The target is an IclR-ED domain-containing protein from an unclassified Bradyrhizobium.

Target sequence: MKWIQHVAEGLEMPVNAAASGKAIMAYQSKELISEALSQDLPKPTNLSQTSRRWIEKEFATVREQGYATCVGEIYEGSAAIACPIMLPEGSVLYSVAISGPQERVMDKKMPQRLQILRDTAAALGKALSLGASIRSRH

Starting minibinder: MNYKKYLKPFLAALAKRFGKKNAKNINKKVAKIVIKLAKKIKKVDGLEDAEEDDDDWVIILASLEKPDVVVEDDDLQEVLEEVEN

Here is the predicted structure of the unmutated complex.
């Protein structure tokens, strides 16, 4: 799948299961989402979703709430929350996530960590917008 | 907290998008923001004095674009050292 995210050297994360991938893919065009979901979707665990209807509903939830989650879909017992990094033109090419043991990620302090992550994503978006401005003047 | 593994390919993607010269300043800002995130998450857990040994948390930076410019380990370390002031 050519549209899976690149999160580390030699490591590609499924856009249907990884929180960081969901946070990016939920904001792509309907055509790009359809193309990504029309291919064989990896199922790393029994919790991973491969139903297109379910994944599209999940992407709609991500757009509505502004973040994505992964609970056991990549590795059983782990979880992640991810926020899109919104660029000034409204596009999303990047995301930032925190990941760890499920019982820590999804505990009662999760809303506080989510807010920190949202603020971080906004700061990253601002930093990236300065770069876009500089490049446009060469 | 573990963030360097994912920061390296993210900075490479920025260098591809903005050019290496322009990306150097942006990469310093990004690294500073990521280090602040790591500190804030540790503080939520009450682990401020639990130095670099809290391995439970991973910070992941992801890009839709595939990087084809490699940021060397020495270059990454230089960026990190410059933002630790």
């Amino acid at each position: 799948m050519k549209w899976i995210q690149h999160v580390a050297e030699g490591l590609e994360m499924p856009v249907n299961a990884a929180a960081s991938g969901k946070a990016i893919m939920a904001y792509q065009s309907k055509e790009l989402i359809s193309e990504a979901l029309s291919q064989d979707l990896p199922k790393p665990t029994n919790l991973s979703q491969t139903s297109r209807r379910w994944i599209e509903k999940e992407f709609a939830t991500v757009r509505e709430q502004g973040y994505a989650t992964c609970v056991g879909e990549i590795y059983e017992g782990s979880a992640a929350i991810a926020c899109p990094i919104m660029l000034p033109e409204g596009s999303v090419l990047y995301s930032v996530a925190i990941s760890g043991p499920q019982e820590r990620v999804m505990d009662k302090k999760m809303p506080q960590r989510l807010q920190i992550l949202r603020d971080t994503a906004a700061a990253l978006g601002k930093a990236l917008s300065l770069g876009a401005s500089i490049r446009s003047r060469h | 907290m573990n963030y360097k593994k994912y920061l390296k390919p993210f900075l490479a993607a920025l260098a591809k998008r903005f050019g290496k010269k322009n990306a150097k300043n942006i990469n310093k800002k990004v690294a500073k923001i990521v280090i602040k995130l790591a500190k804030k998450i540790k503080k939520v857990d009450g682990l401020e004095d639990a130095e670099e040994d809290d391995d439970d948390w991973v910070i992941i930076l992801a890009s839709l674009e595939k990087p084809d410019v490699v940021v060397e380990d020495d270059d990454l370390q230089e960026v990190l050292e410059e933002v630790e002031n």

All structures and binding outcomes described here are computed predictions, not measurements.

The first step, I33→A + A62→G, leaves predicted affinity about level with the starting design, which remains the template, the best design so far. In binder helix 2, A33 keeps its contact with target L124 but gives up A123. On the binder strand, G62 loses target Q5 while retaining the hydrogen bond to S95, which is made by the backbone and needs no side chain.

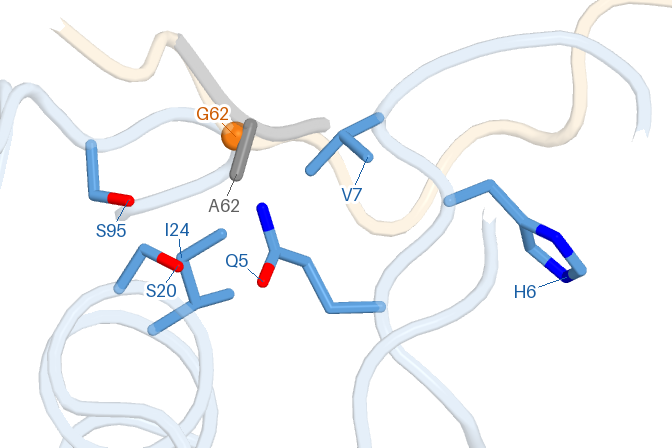
A62→G near target Q5, H6 and S95, with the old side chain gray, the new one orange and target residues blue. Each close-up shows one of several predicted models, with close polar atoms joined by dashes; the text counts only contacts that most of the models share.

The binder is next modified through F18→Y + D56→G, and its predicted affinity holds steady. In helix 1, tyrosine keeps phenylalanine's contact with target A132 but not G131. Loop residue G56 gives up a salt bridge to target R104 and only grazes P101, suggesting that the aspartate is dispensable. Neither substitution is kept.

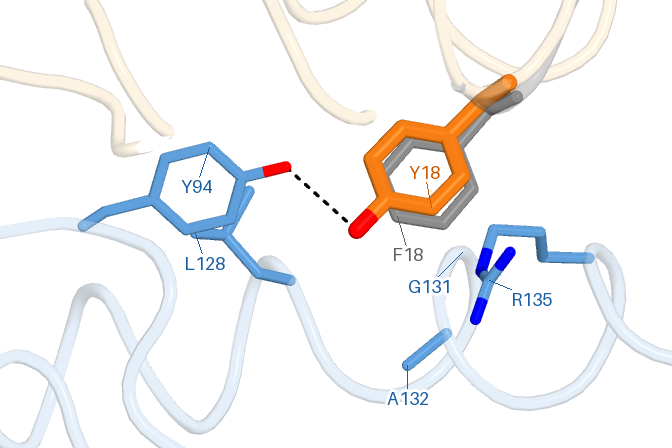
F18→Y beside target L128, G131 and A132.

Binding after P9→A + I33→A + D55→V + V58→Y is predicted to be stronger. On the strand, Y58 preserves the backbone hydrogen bond to target S99 and now also rests against that residue. A9 still meets target A8, and alanine generally suits a helix better than proline. A33 retains target L124, while position 55 has no steady partner before or after. The credit cannot be divided, and all four substitutions enter the template.

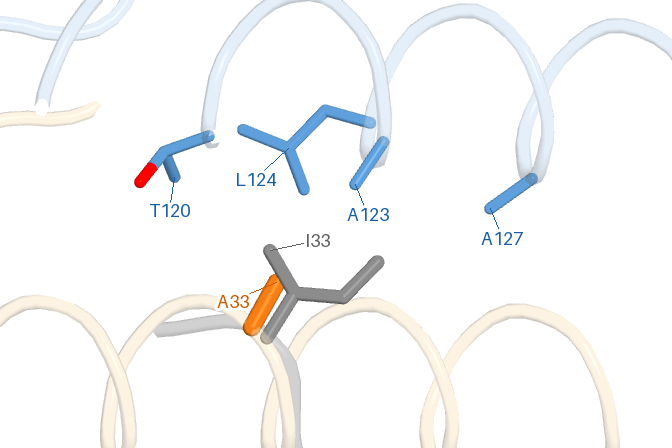
I33→A facing target T120, A123, L124 and A127.

With K5→L + L14→W, the binder is predicted to rank below the template. Both helix 1 positions keep their partners, target A8 for L5 and target L128 for W14, so the contacts do not explain the decline. The much larger indole finds nothing new to touch, and the pair is discarded.

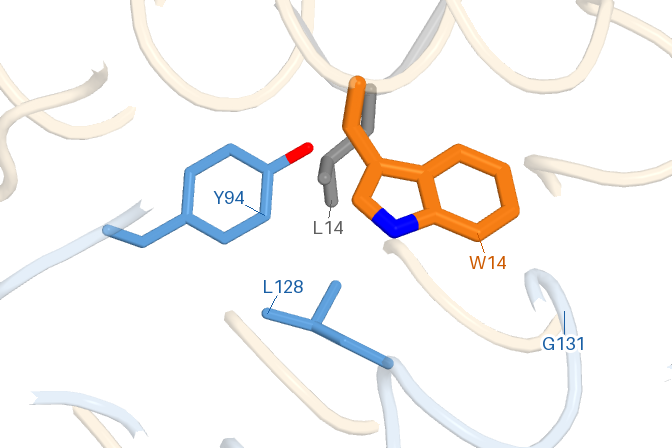
L14→W near target Y94, L128 and G131.

The modelled effect of F10→V + D45→S + L47→I + K66→V on binding is detrimental. V10 no longer reaches target Y94, against which the phenylalanine lay. In helix 2, S45 replaces a salt bridge to target R113 with a hydrogen bond from an uncharged side chain. Loop positions 47 and 66 stay marginal. Lost aromatic contact and lost charge pairing are both plausible causes, and the template stands.

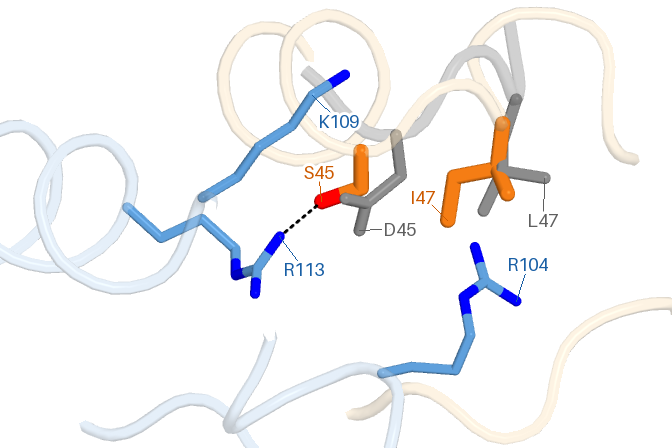
D45→S + L47→I with target R104, K109 and R113.

The variant I41→L + V44→I + S63→D + E65→L comes out even with the template in predicted affinity. In helix 2, L41 loses target I98 and I116, whereas the larger I44 adds R113 and I116, possibly in compensation. Strand residue D63 stays against target Y94 but loses a backbone hydrogen bond to H6, and L65 only skims the target. None is carried forward.

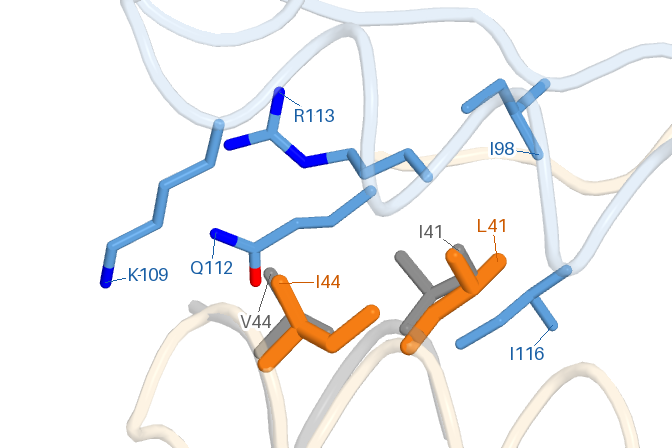
V44→I + I41→L among target I98, K109, Q112, R113 and I116.

It is through L14→A + I41→L + D45→E + I59→W that the binder changes next, and its computed affinity falls. The short A14 scarcely reaches target L128, and L41 again loses I98. E45 preserves the salt bridge to target R113, while strand residue W59 finds no firm contact. Binder F10 also shifts from target Y94 to L124. Thinner hydrophobic contact may account for the loss, and the set is dropped.

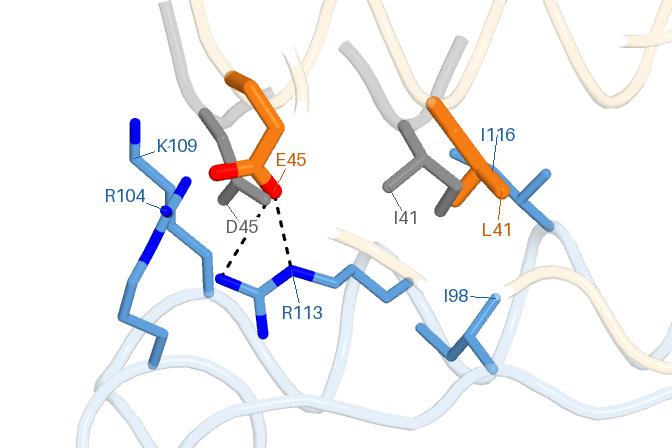
I41→L + D45→E near target I98, R104, R113 and I116.

Predicted binding after N22→S + I26→V + K29→Q + D56→S is about the same. Along helix 2, S22 remains peripheral, V26 keeps target L128 while losing G131, and Q29 meets A127 as lysine did. In the loop, S56 still rests on target P101, a second sign that this position needs no charge. The template is unchanged.

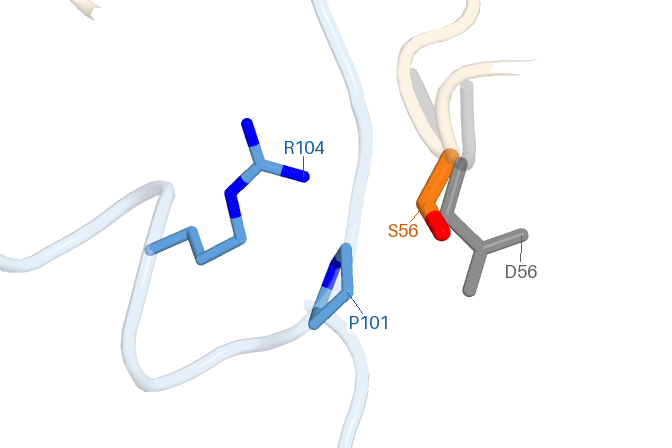
D56→S beside target P101 and R104.

With I26→N + L37→W, the binder is expected to rank far below the template. Polar N26 only brushes target L128 and G131, which isoleucine covered. Further along helix 2, W37 retains target I116, L117 and T120 but loses I98. An amide is a poor match for a nonpolar surface, and an indole may be too bulky for leucine's place, though this step cannot separate the two. Both are rejected.

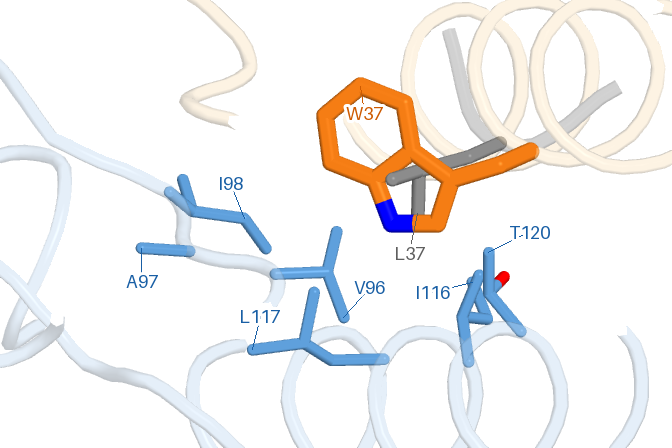
L37→W among target I98, I116, L117 and T120.

The predicted effect of L37→I + L64→H on binding is neutral. I37 holds target L117 and T120 while losing I98 and I116. In the loop after the strand, H64 keeps target W3 and the backbone hydrogen bond to L93, and trades contact with I24 for contact with L93. Similar side-chain sizes may make the pair tolerable, but it is not adopted.

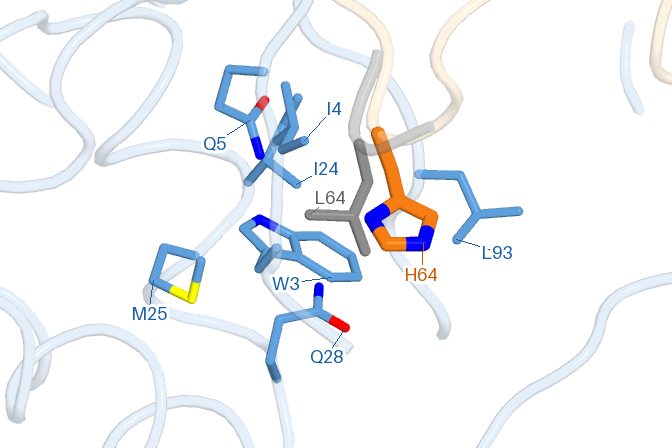
L64→H near target W3, I24 and L93.

The variant A13→V + D75→E brings a gain in predicted affinity. In helix 1, alanine had no steady partner, whereas valine reaches target Y94, and binder R17 gains a hydrogen bond to the same tyrosine. Binder V44 and L64 add target R113 and M25 respectively, although binder L14 loses L128. Position 75 in helix 3 has no steady target contact in either form, so the added nonpolar bulk at 13 is the likelier, though unproven, cause. Both substitutions join the template.

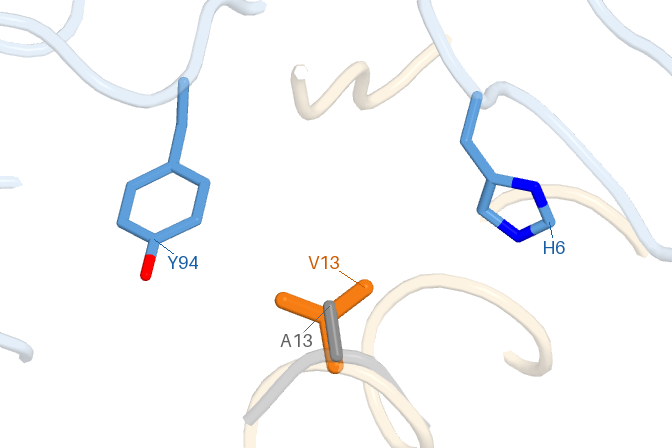
A13→V with target H6 and Y94.

When the binder is modified through L37→A + S63→L, its predicted affinity falls. A37 keeps only target T120, abandoning the hydrophobic cluster of I98, I116 and L117. On the strand, L63 adds target V7, but its backbone hydrogen bond moves from H6 to Q5, and binder V13 loses Y94. Either the uncovered cluster or the altered strand pairing could be responsible, and the template stays.

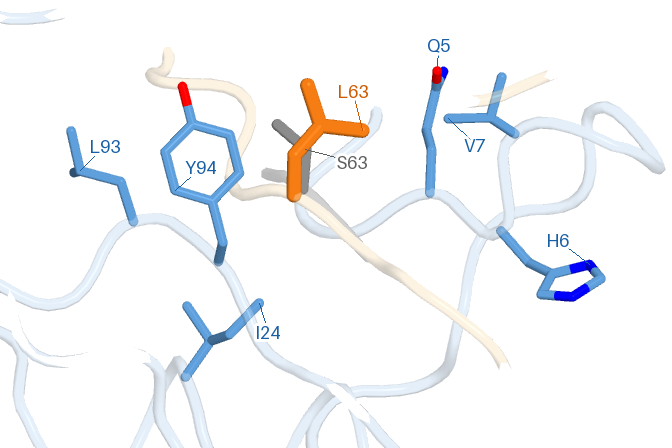
S63→L beside target Q5, H6, V7 and Y94.

Binding after R17→F + K40→E + D56→N + K66→R is computed to be weaker. F17 cannot supply arginine's hydrogen bond to target Y94 and hardly meets the ring, which binder V13 also loses. E40 and N56 keep target I116 and P101 respectively. R66 gains a salt bridge to target E12, apparently too little to offset the losses, which include binder W57's contact with I98. Nothing is retained.

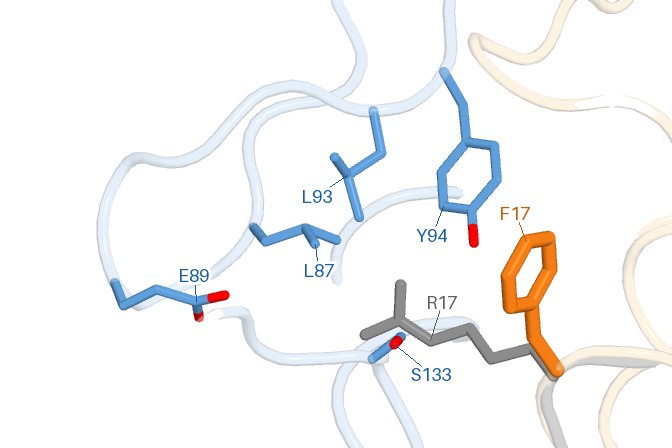
R17→F near target L87, E89, L93 and Y94.

With I41→M + P67→I, the modelled binder ranks below the template. M41 touches the same target residues as isoleucine, I98, R113 and I116. Loop residue I67 leaves target H6 for V7 and a backbone hydrogen bond to Q5, while binder Y6 loses V7 and binder W57 loses S99. Removing the rigid proline may rearrange this edge, but the mixed gains and losses give no clear cause. The pair is set aside.

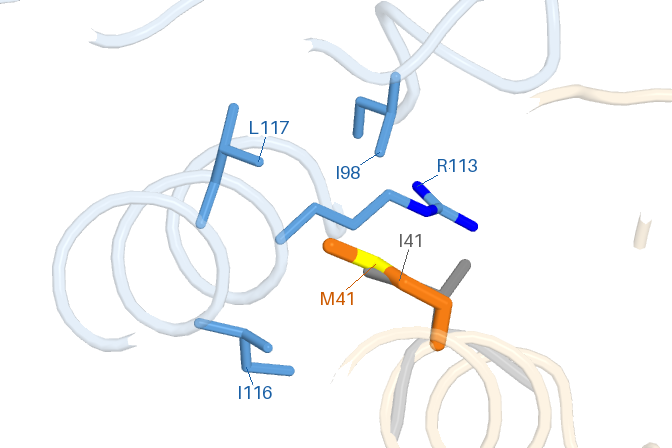
I41→M among target I98, R113, I116 and L117.

The expected effect of I26→F + L61→F on binding is unfavorable. Both rings reach more of the target: F26 adds A127 and L128 to G131, and strand residue F61 adds I85 and L124 to V96. However, binder R17 loses its hydrogen bond to target Y94, and binder V44 loses R113. The extra bulk may disturb the fit elsewhere, and the template keeps its aliphatic residues.

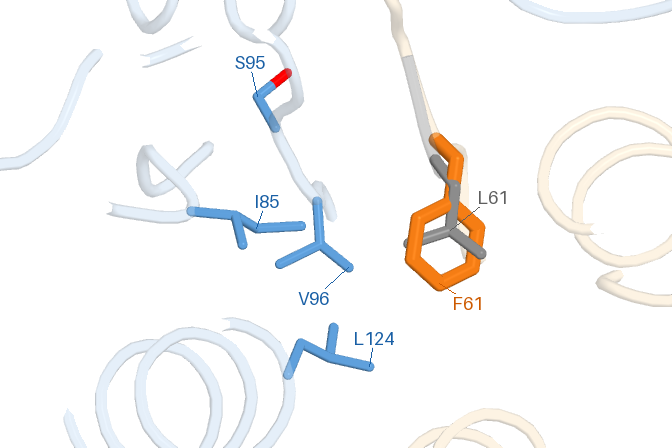
L61→F facing target I85, V96 and L124.

The variant A9→R + F18→M + L37→I + Y58→H shows a loss of predicted affinity. R9 moves from target A8 to G10, M18 loses A132, and I37 again loses I98. H58 keeps the backbone hydrogen bond to target S99 without tyrosine's additional contact. Because I37 was tolerated earlier, the other substitutions or the sum of small losses may matter more. All four are discarded.

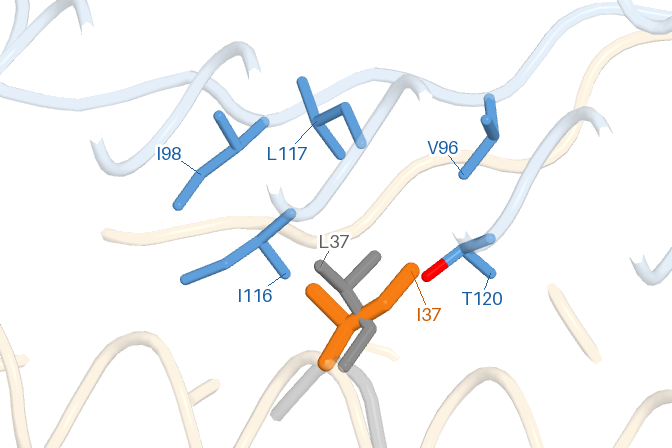
L37→I with target I98, I116, L117 and T120.

The binder is then altered through K40→N + D56→N + I59→T + I60→L, and its modelled affinity drops. N40 still meets target I116, N56 still meets P101, T59 remains marginal, and L60 keeps V7 and the backbone hydrogen bond to A97. These contacts do not explain the result, although elsewhere binder F18, V44 and Y58 loosen against target A132, R113 and S99 respectively. The template is retained.

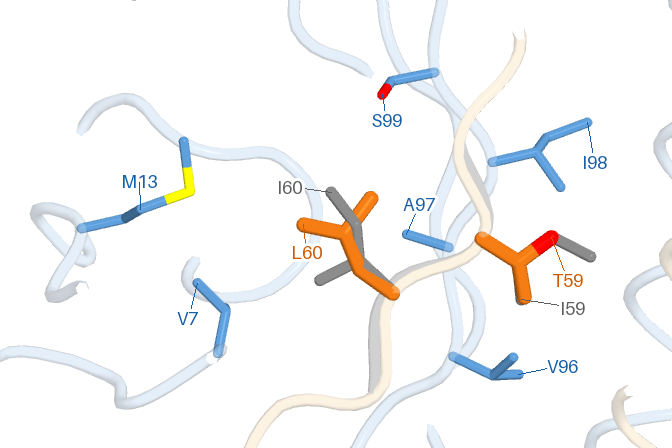
I60→L + I59→T alongside target V7, A97 and I98.

Binding after A9→E + L61→D is predicted to be far weaker. E9 loses target A8, and D61 loses V96, while binder Y6 and I60 both release target V7. Position 61 faces a nonpolar patch, where a carboxylate would shed water with no opposite charge to repay the cost. That is a plausible main cause, although E9 may contribute, and neither is kept.

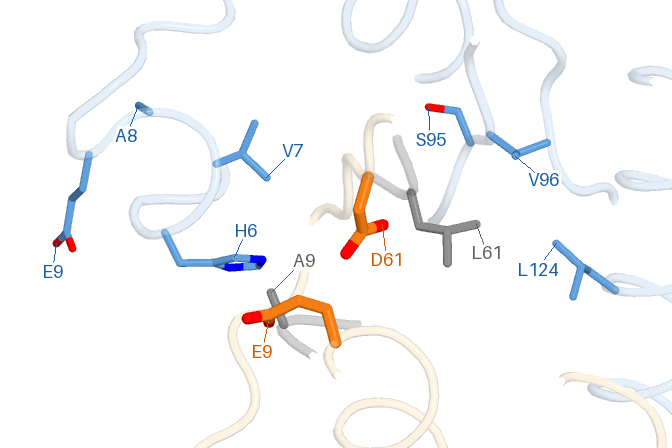
L61→D + A9→E near target H6, V7, A8 and V96.

With I41→M + Y58→D + I59→F + K66→N, the binder is predicted to fall behind the template. M41 adds target L117 and F59 gains I98, while N66 stays peripheral. D58 keeps only the backbone hydrogen bond to target S99. Binder R17 also loses its bond to target Y94, and binder L37 loses I116, so the new hydrophobic contacts seem not to repay what is given up. The set is not adopted.

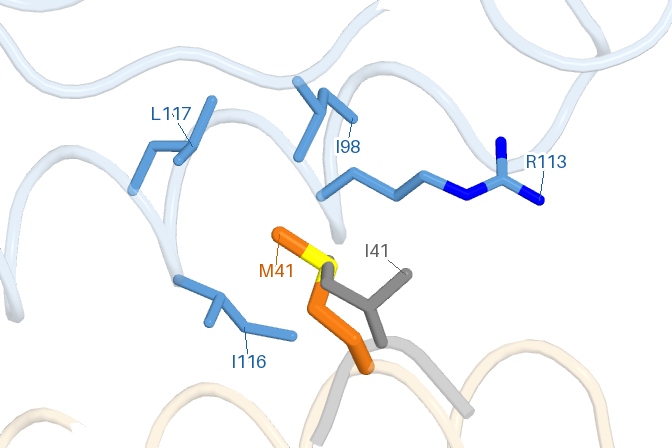
I41→M beside target I98, R113, I116 and L117.

The best design overall is the template from the eleventh step, carrying P9→A + A13→V + I33→A + D55→V + V58→Y + D75→E. It is predicted to bind far better than the starting design, and its interface is modelled with confidence.

Final sequence: MNYKKYLKAFLAVLAKRFGKKNAKNINKKVAKAVIKLAKKIKKVDGLEDAEEDDVDWYIILASLEKPDVVVEDDELQEVLEEVEN

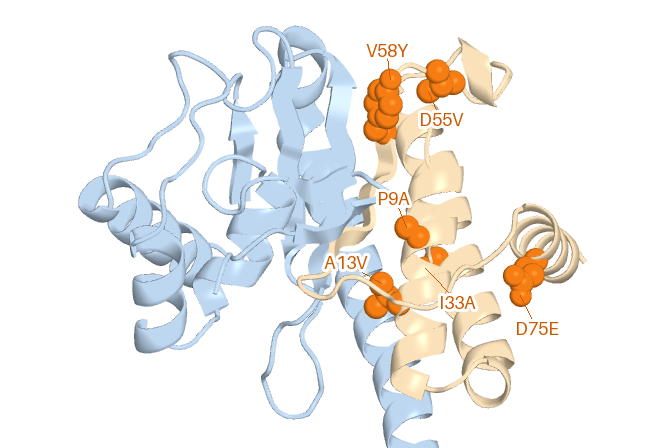
The final complex, with the target pale blue, the binder pale orange and side chains that differ from the start as orange spheres.

The predictions favor a binder whose strand pairs with the target backbone, joining positions 58, 60, 62 and 63 to target S99, A97, S95 and H6. Tyrosine suits position 58, and leucine at 61 covers target V96. Helix 2 does best with medium-sized aliphatic residues: isoleucine or valine at 26, and L37 and I41 against target I98 and I116. Acidic D45 pairs with target R104 and R113, which binder W57 also touches. From helix 1, the favored arrangement surrounds target Y94 with aromatic F10, compact nonpolar V13 and the hydrogen bond donor R17. Binder positions 33 and 56 can accept small side chains.

Since substitutions always came in groups, these preferences are inferences. The predictions weigh most heavily against combinations that put a charge at binder positions 9 and 61, or a polar residue at 26 with a bulky ring at 37. They also disfavor those that shorten F10, L14 or L37, remove the charge at 45 or the donor at 17, or place aromatic rings at 14, 26 or 61, even when a ring touches more of the target.